Side-chain variants of a minibinder against helicase BlpT

This site on helicase BlpT asks a binder to satisfy two kinds of chemistry across a mostly helical surface. One part is a nonpolar patch of leucines and glycines, while the other sets a tryptophan and an isoleucine among charged and amide side chains. All structures and binding outcomes described here are computational predictions, with no experimental measurement behind them.

Target sequence: MEVKRKVISMEERDVIQEARTTITLLQTAFSKGFTSSPDALRFEENLDWILRVLSKAKRIDNRLLIELEKFYQTASLLIGLGGLALNEEAFQAWRAYDHWHYEVVKPQLQVYGPTVVL

Starting binder sequence: MSELEFLRDQFYEFIDLVAERRRRIEAGEAEWSEEEELELFRFYDELFALIRAYLRERGLRFKAS

Folding the sequences together gives this model.
Amino acid sequence: MEVKRKVISMEERDVIQEARTTITLLQTAFSKGFTSSPDALRFEENLDWILRVLSKAKRIDNRLLIELEKFYQTASLLIGLGGLALNEEAFQAWRAYDHWHYEVVKPQLQVYGPTVVL
Amino acid sequence: MSELEFLRDQFYEFIDLVAERRRRIEAGEAEWSEEEELELFRFYDELFALIRAYLRERGLRFKAS
């Protein structure tokens, strides 16, 4: 808690809004080429869930960081190992989120826990 | 089945486990638990590392083409 507040204490609402904006752009771009393949449906459900989580979030707490990481892990698997093809606009949005996730979320997870917590 | 295909099946199981847990929490059948979520992260990290090692050893790309 202390380290998280030290790093982003004055900007927690802005960070949450950045996540909402970035993931909404990804959802919008993905919807333009949406199909009903199993991987596409999984990806859509993943997007819907995390956007609902973000809509209720008031601060960056451990639960939000864990939910963002789960979103990232499942999306990365669908794109990287699964058969999910993203159109160019969606792919660019995903790369933007991927970069943001590594700059903003990953460092805070290390602080909350190691495995660092474990 | 090939080793890669098995590992992919394990990651699909992970994705479906995450989705099922979300469903149960939303339905009030389970409570969100940080401890269980962290166990899932360890599971994911181990599987992802195995897939990367498998691909690297064989000169294959991570992304399916």
């Amino acid at each position: 808690m202390e380290v998280k507040r030290k790093v982003i204490s004055m900007e927690e609402r802005d960070v949450i809004q950045e996540a909402r904006t970035t993931i909404t752009l990804l959802q919008t771009a993905f919807s333009k080429g949406f199909t009903s393949s199993p991987d596409a449906l999984r990806f859509e459900e993943n997007l819907d869930w995390i956007l609902r989580v973000l809509s209720k979030a008031k601060r960056i707490d451990n639960r939000l960081l864990i939910e963002l990481e789960k979103f990232y892990q499942t999306a990365s698997l669908l794109i990287g190992l699964g058969g999910l093809a993203l159109n160019e606009e969606a792919f660019q949005a995903w790369r933007a989120y991927d970069h943001w996730h590594y700059e903003v979320v990953k460092p805070q997870l290390q602080v909350y826990g190691p495995t660092v917590v474990l | 089945m090939s080793e890669l295909e098995f590992l992919r099946d394990q990651f699909y199981e992970f994705i479906d486990l995450v989705a099922e847990r979300r469903r149960r929490i939303e339905a009030g059948e389970a409570e969100w638990s940080e401890e269980e979520e962290l166990e899932l992260f360890r599971f994911y990290d181990e599987l992802f590392a195995l897939i990367r090692a498998y691909l690297r050893e064989r000169g294959l790309r991570f992304k399916a083409s």

The binder has 65 residues and engages the site with two helices. Its Phe11, Phe14, Ile15 and Val18 cover the target surface formed by Gln73, Thr74, Leu77 and Leu78, while its Asp16, Glu26 and Glu37 form salt bridges with target Arg42, Arg52 and Lys70, respectively. Each variant is made from, and compared with, the best design so far, called the incumbent.

(1) In simulations of the complex, the Glu26 to Arg variant is predicted to bind about as favorably as the incumbent. On the binder's first helix, Glu26 rests against target Trp49 and pairs with target Arg52. Arginine still touches Arg52 but brings a like charge to it, and binder Ile25 now meets Trp49. This and other new contacts may offset the lost salt bridge. The starting design remains the incumbent.

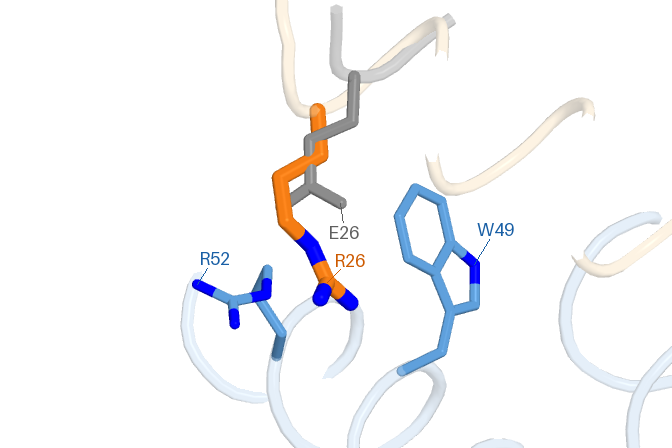
Glu26 to Arg near target Trp49 and Arg52, with the old side chain gray, the new one orange and target residues blue. Each close-up shows one of several predicted models, with close polar atoms joined by dashes; some don't hold up in repeat predictions, and the text doesn't count them.

(2) Arg22 to Tyr is predicted to give a far poorer binder than the incumbent. Arg22, also on the first helix, hydrogen-bonds to target Asn46 and lies against target Trp49. The tyrosine variant cannot be placed reliably on the target, so its contacts are unknown. A rigid ring plausibly fails to reproduce the reach and hydrogen bonding of arginine.

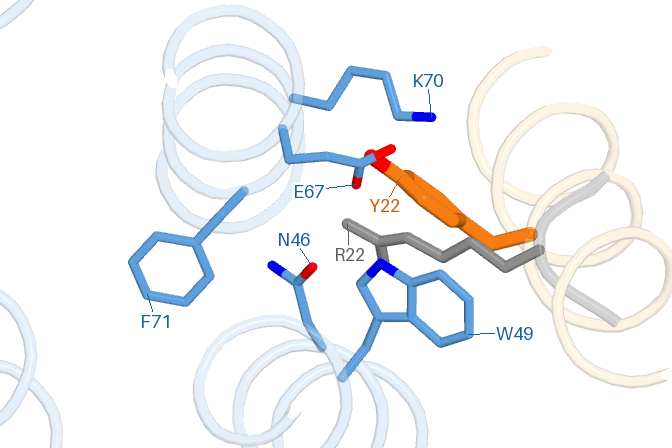
Arg22 to Tyr, superimposed on the earlier design's pose, with target Asn46, Trp49 and Lys70.

(3) Predicted affinity for Arg8 to Lys is improved. Early in the first helix, arginine hydrogen-bonds to the backbone of target Leu81, whereas lysine only grazes that residue. Elsewhere, binder Asp45 and Phe48 gain contact with target Val116, and binder Phe62 leaves target Gly80. The benefit may come from this redistribution, since the local contact itself is diminished. The Lys8 variant becomes the incumbent.

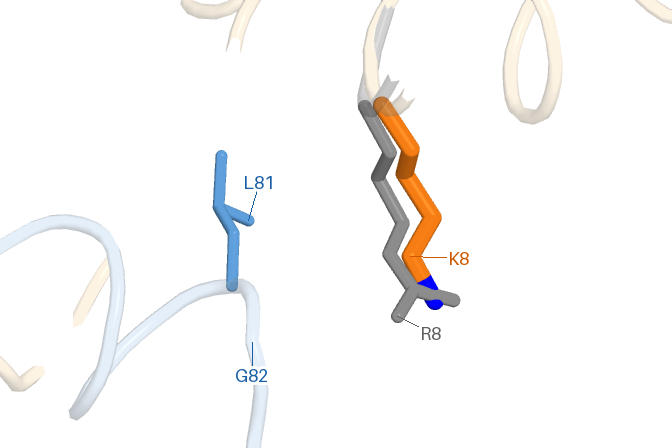
Arg8 to Lys beside target Leu81 and Gly82.

(4) In the modelled complex, the Phe62 to Trp variant is expected to bind about as well as the incumbent. Phe62, in the binder's terminal loop, has no persistent partner at this stage. The larger indole spreads over target Ser76, Leu77, Gly80, Leu81 and Leu118, while binder Asp45 loses target Val116. The added coverage brings no clear net gain, and Phe62 stays.

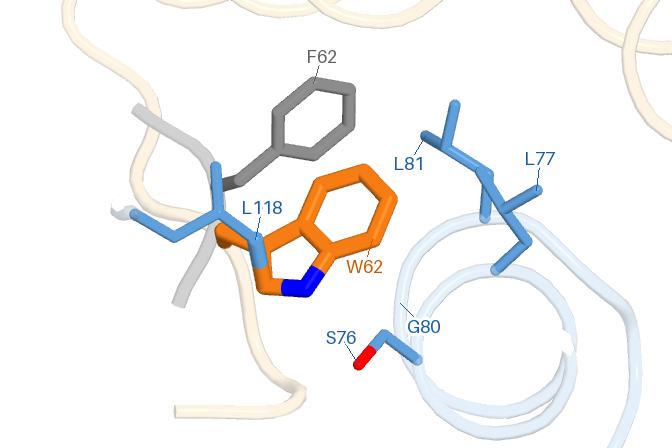
Phe62 to Trp with target Ser76, Leu77, Gly80, Leu81 and Leu118.

(5) Ile51 to Val is expected to make a poorer binder than the incumbent. Ile51, on the second helix, makes no lasting target contact in the incumbent, yet the smaller valine touches target Leu81. Binder Asp45 loses target Val116, but that also happens in the preceding variant without penalty, so the contacts do not readily explain the decline.

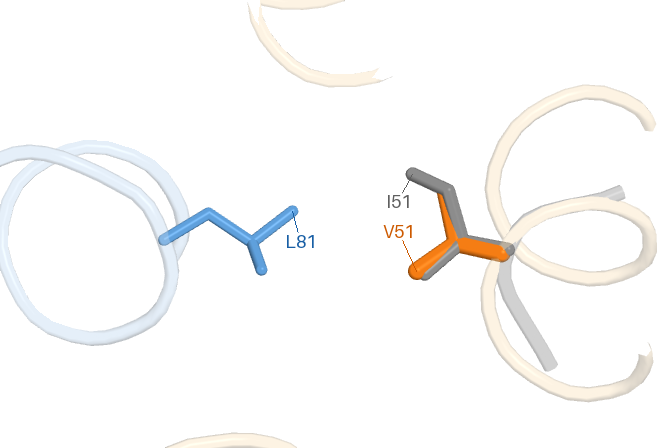
Ile51 to Val beside target Leu81.

(6) Computed affinity for Tyr44 to Lys is compromised. From the second helix, tyrosine lies against target Gln73 and Leu77, and lysine keeps only Gln73. Binder Asp45 and Phe48 also lose target Val116, with Phe48 meeting Leu77 instead. A broad aromatic ring probably covers this partly nonpolar surface better than a flexible, charged chain does.

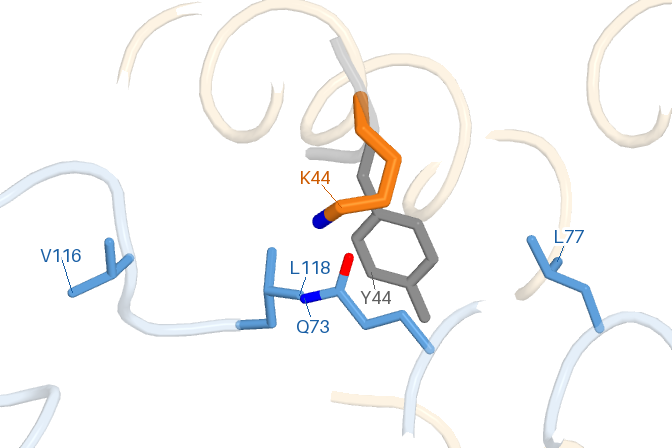
Tyr44 to Lys with target Gln73, Leu77, Val116 and Leu118.

(7) In simulations, the Ala64 to Val variant is predicted to bind less favorably than the incumbent. Neither side chain, near the end of the binder's terminal loop, holds a consistent contact with the target. A branched residue might restrict the conformations open to the loop, but the contacts themselves offer no explanation.

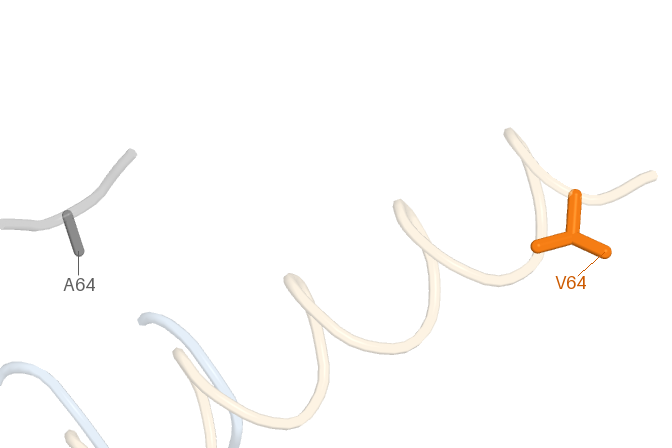
Ala64 to Val, with the old binder superimposed on the new pose and no target residue near enough to draw.

(8) Leu40 to Trp is predicted to yield a poorer binder than the incumbent. Leu40, on the second helix, just brushes target Lys70, and tryptophan finds no regular partner despite its size. At target Leu77, binder Ile15 drops away and binder Phe48 comes in. The added bulk may disturb the binder's packing without contributing any interface of its own.

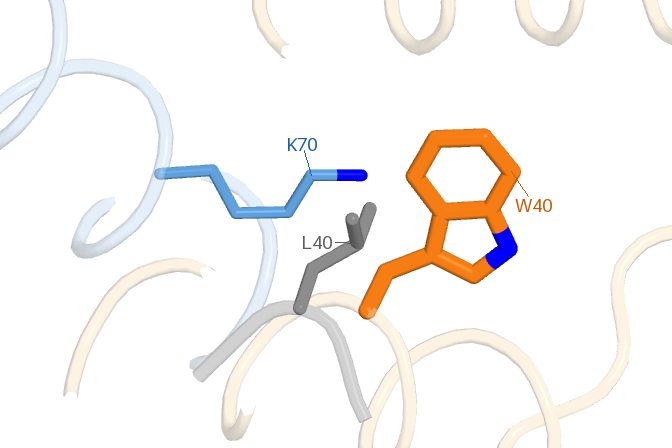
Leu40 to Trp near target Lys70.

(9) Predicted affinity for Arg22 to Ala is severely compromised. Alanine still touches target Trp49 but cannot make the hydrogen bond to target Asn46. The binder shifts, separating its Ile15 from target Leu77 and its Asp45 and Phe48 from target Val116. Together with the tyrosine result, this suggests that Arg22 helps hold the whole interface in register.

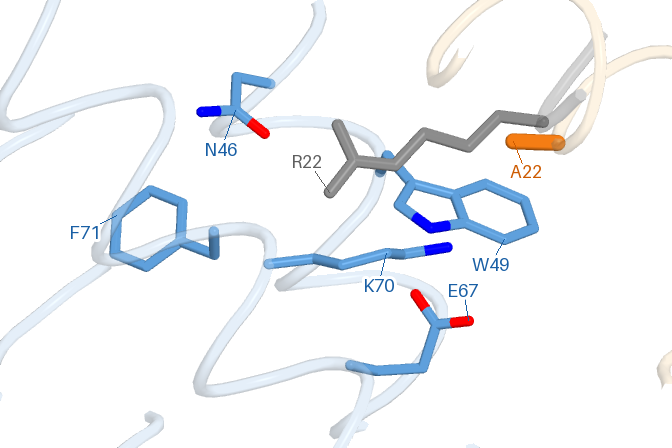
Arg22 to Ala with target Asn46, Trp49 and Lys70.

(10) In the simulated complex, the Glu26 to Phe variant is expected to bind about as favorably as the incumbent. Phenylalanine gives up the salt bridge to target Arg52 but lies against both that residue and target Trp49. Aromatic packing apparently substitutes for charge pairing. With acidic, basic and aromatic residues faring alike, this binder position appears tolerant, and Glu26 is retained.

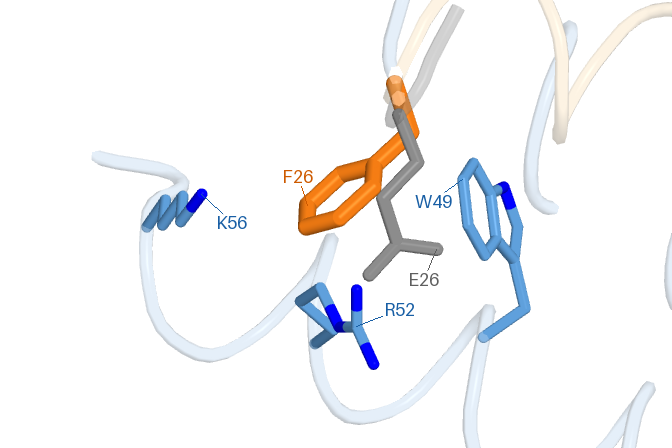
Glu26 to Phe with target Trp49, Arg52 and Lys56.

(11) Arg22 to Glu is expected to give a poorer binder than the incumbent. Glutamate hydrogen-bonds to target Trp49 and forms a salt bridge with target Lys70, but it lacks the bond to target Asn46 and sits near the like charge of target Glu67. The binder again moves, and its Ile15 loses target Leu77. The new polar contacts may explain why the penalty is smaller than with alanine or tyrosine.

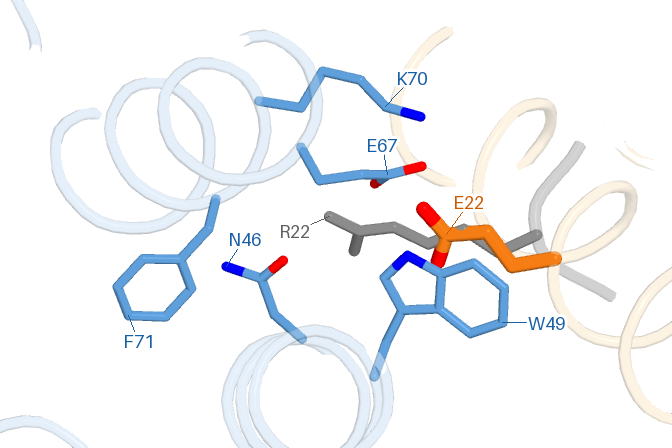
Arg22 to Glu with target Asn46, Trp49, Glu67 and Lys70.

(12) Modelled affinity for Lys8 to Ser is reduced. Lysine's glancing contact with target Leu81 disappears with the short serine, and binder Phe48 loses target Val116. Even a light contact from a long side chain may help seat the first helix, and serine's lower helix propensity could also contribute.

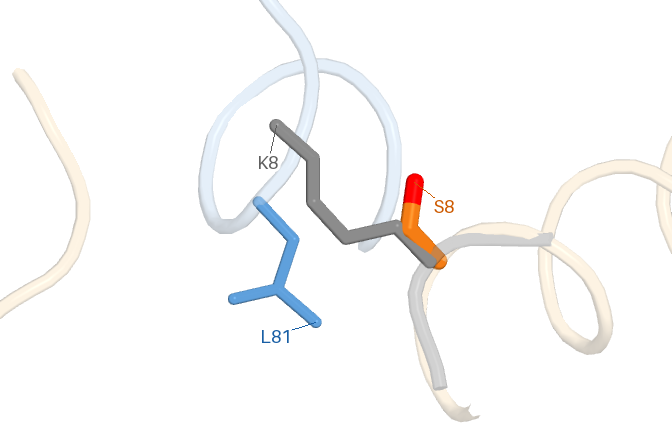
Lys8 to Ser beside target Leu81.

(13) In simulations, the Arg58 to Asn variant is predicted to bind on a par with the incumbent. This position, late in the second helix, has no stable target partner with either residue. Binder Asp45 and Phe48 both lose target Val116 without evident cost, which cautions against using those contacts alone to explain other outcomes, including that of Arg8 to Lys. The mutation is not carried forward.

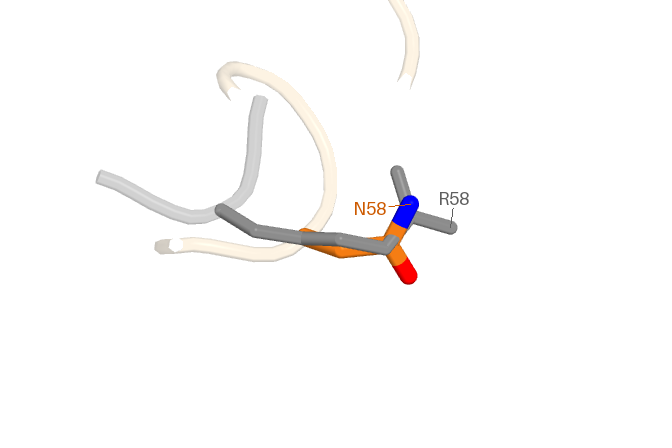
Arg58 to Asn, with no target residue near enough to draw.

(14) Phe11 to Ala is predicted to make a better binder than the incumbent. On the first helix, phenylalanine contacts target Leu77 and Leu81. Alanine keeps only Leu77, while binder Phe62 gains contact with target Ser76. One reading is that the ring crowds this patch, and that a methyl group lets the terminal loop settle against it. The new incumbent carries Lys8 and Ala11.

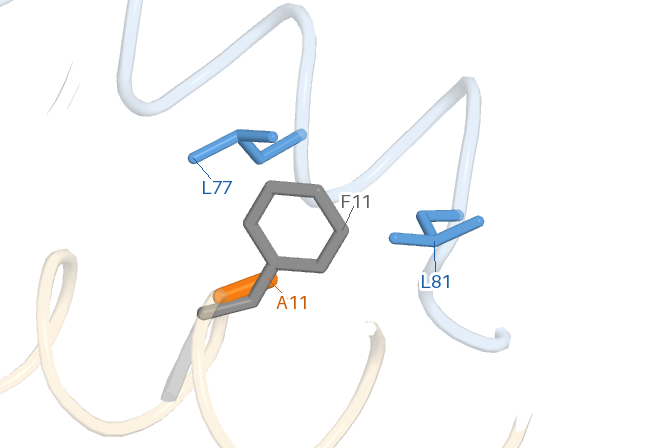
Phe11 to Ala with target Leu77 and Leu81.

(15) Computed affinity for Ala11 to Tyr is compromised. Tyrosine keeps alanine's contact with target Leu77, regains target Leu81 and hydrogen-bonds to the backbone of target Gly82. Both aromatic residues tried here thus touch more of the target than alanine yet fare worse, supporting the inference that bulk at this position costs more than its contacts return.

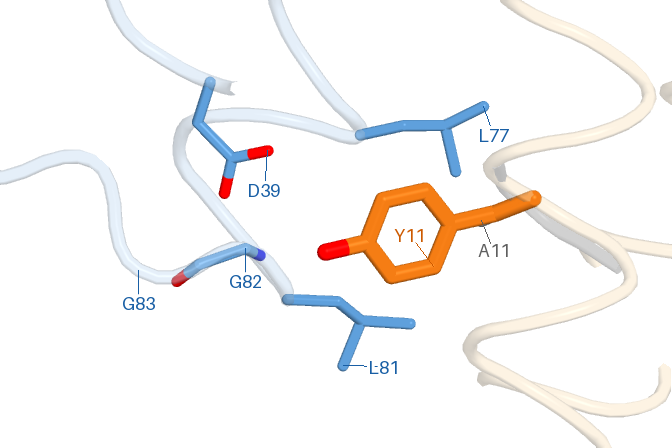
Ala11 to Tyr with target Leu77, Leu81 and Gly82.

(16) In the modelled complex, the Lys8 to Ala variant is expected to bind less favorably than the incumbent. Lys8 now rests against target Leu81, which alanine scarcely reaches. Because alanine favors helices, the shared decline with serine points more toward lost side-chain reach than toward helix stability. Lysine's methylene groups probably supply a useful nonpolar surface for the leucine.

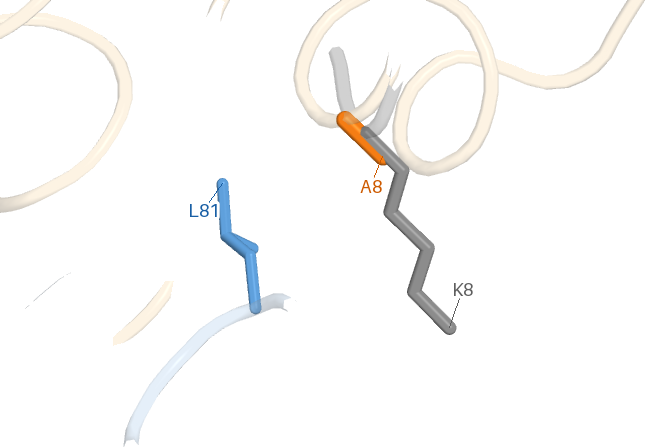
Lys8 to Ala beside target Leu81.

(17) Phe62 to Trp, now made alongside Ala11, is predicted to give a better binder than the incumbent. Phenylalanine touches target Ser76 and Gly80, and tryptophan extends that coverage to target Leu77 and Leu81. The same mutation is about neutral in variant 4, which differs only in having Phe11. Removing that ring plausibly leaves these leucines for the indole to cover more productively. Trp62 joins the incumbent.

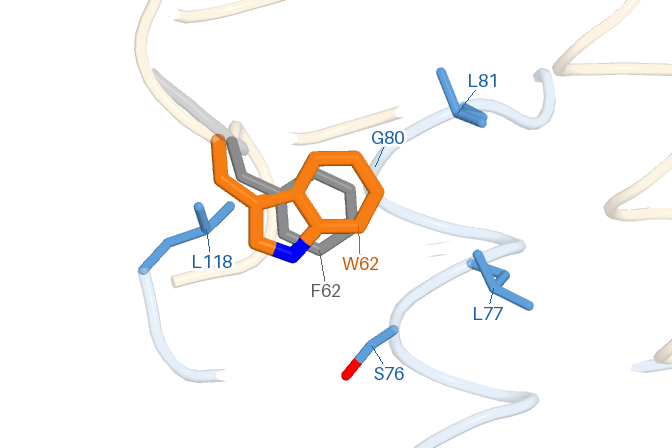
Phe62 to Trp with target Ser76, Leu77, Gly80, Leu81 and Leu118.

(18) Predicted affinity for Glu34 to Pro is essentially unaltered. At the start of the second helix, Glu34 touches target Ile66 and hydrogen-bonds to target Tyr112. Proline keeps neither contact, while binder Tyr12 gains a hydrogen bond to the backbone of target Gly83. That bond may compensate, and proline is often tolerated in a helix's first turn. The incumbent keeps Glu34.

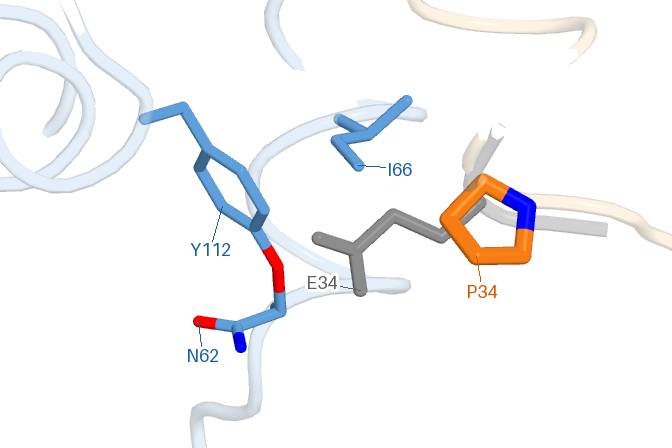
Glu34 to Pro with target Asn62, Ile66 and Tyr112.

The best design overall is variant 17, which combines Arg8 to Lys, Phe11 to Ala and Phe62 to Trp. It is predicted to bind far better than the starting design, and its interface is modelled with confidence.

Final binder sequence: MSELEFLKDQAYEFIDLVAERRRRIEAGEAEWSEEEELELFRFYDELFALIRAYLRERGLRWKAS

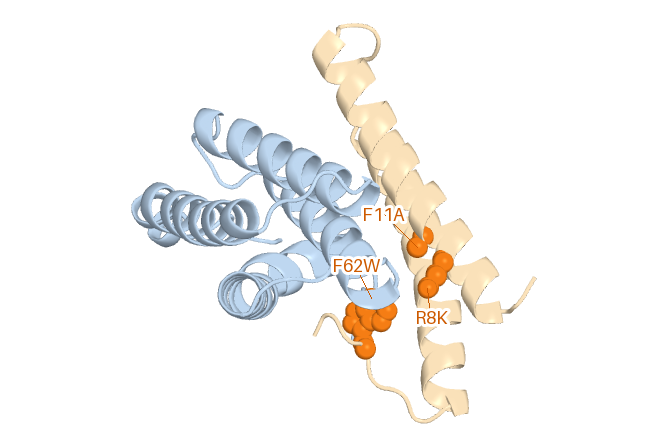
The final complex, with the target pale blue, the binder pale orange and the side chains that differ from the start shown as orange spheres.

The predictions favor a binder that covers the target's Leu77 and Leu81 patch with side chains of complementary size: lysine at binder position 8, a small residue at 11 and, given that small residue, tryptophan at 62. On the second helix they prefer Tyr44 to lysine and Ile51 to valine. In the polar region they depend heavily on binder Arg22, which spans target Asn46 and Trp49 and outperforms every replacement tried, whereas binder positions 26, 34 and 58 tolerate the mutations tested.

The modelled interface also rests on nonpolar packing by binder Phe14, Ile15, Val18 and Phe41, on the hydrogen-bonding aromatics Tyr12 and Trp32, and on salt bridges from binder Asp16 and Glu37, although no variant tests these. The predictions argue against replacing binder Arg22, shortening Lys8, placing an aromatic ring at position 11, or introducing tryptophan at 40 or valine at 64, where the extra bulk finds no partner on the target.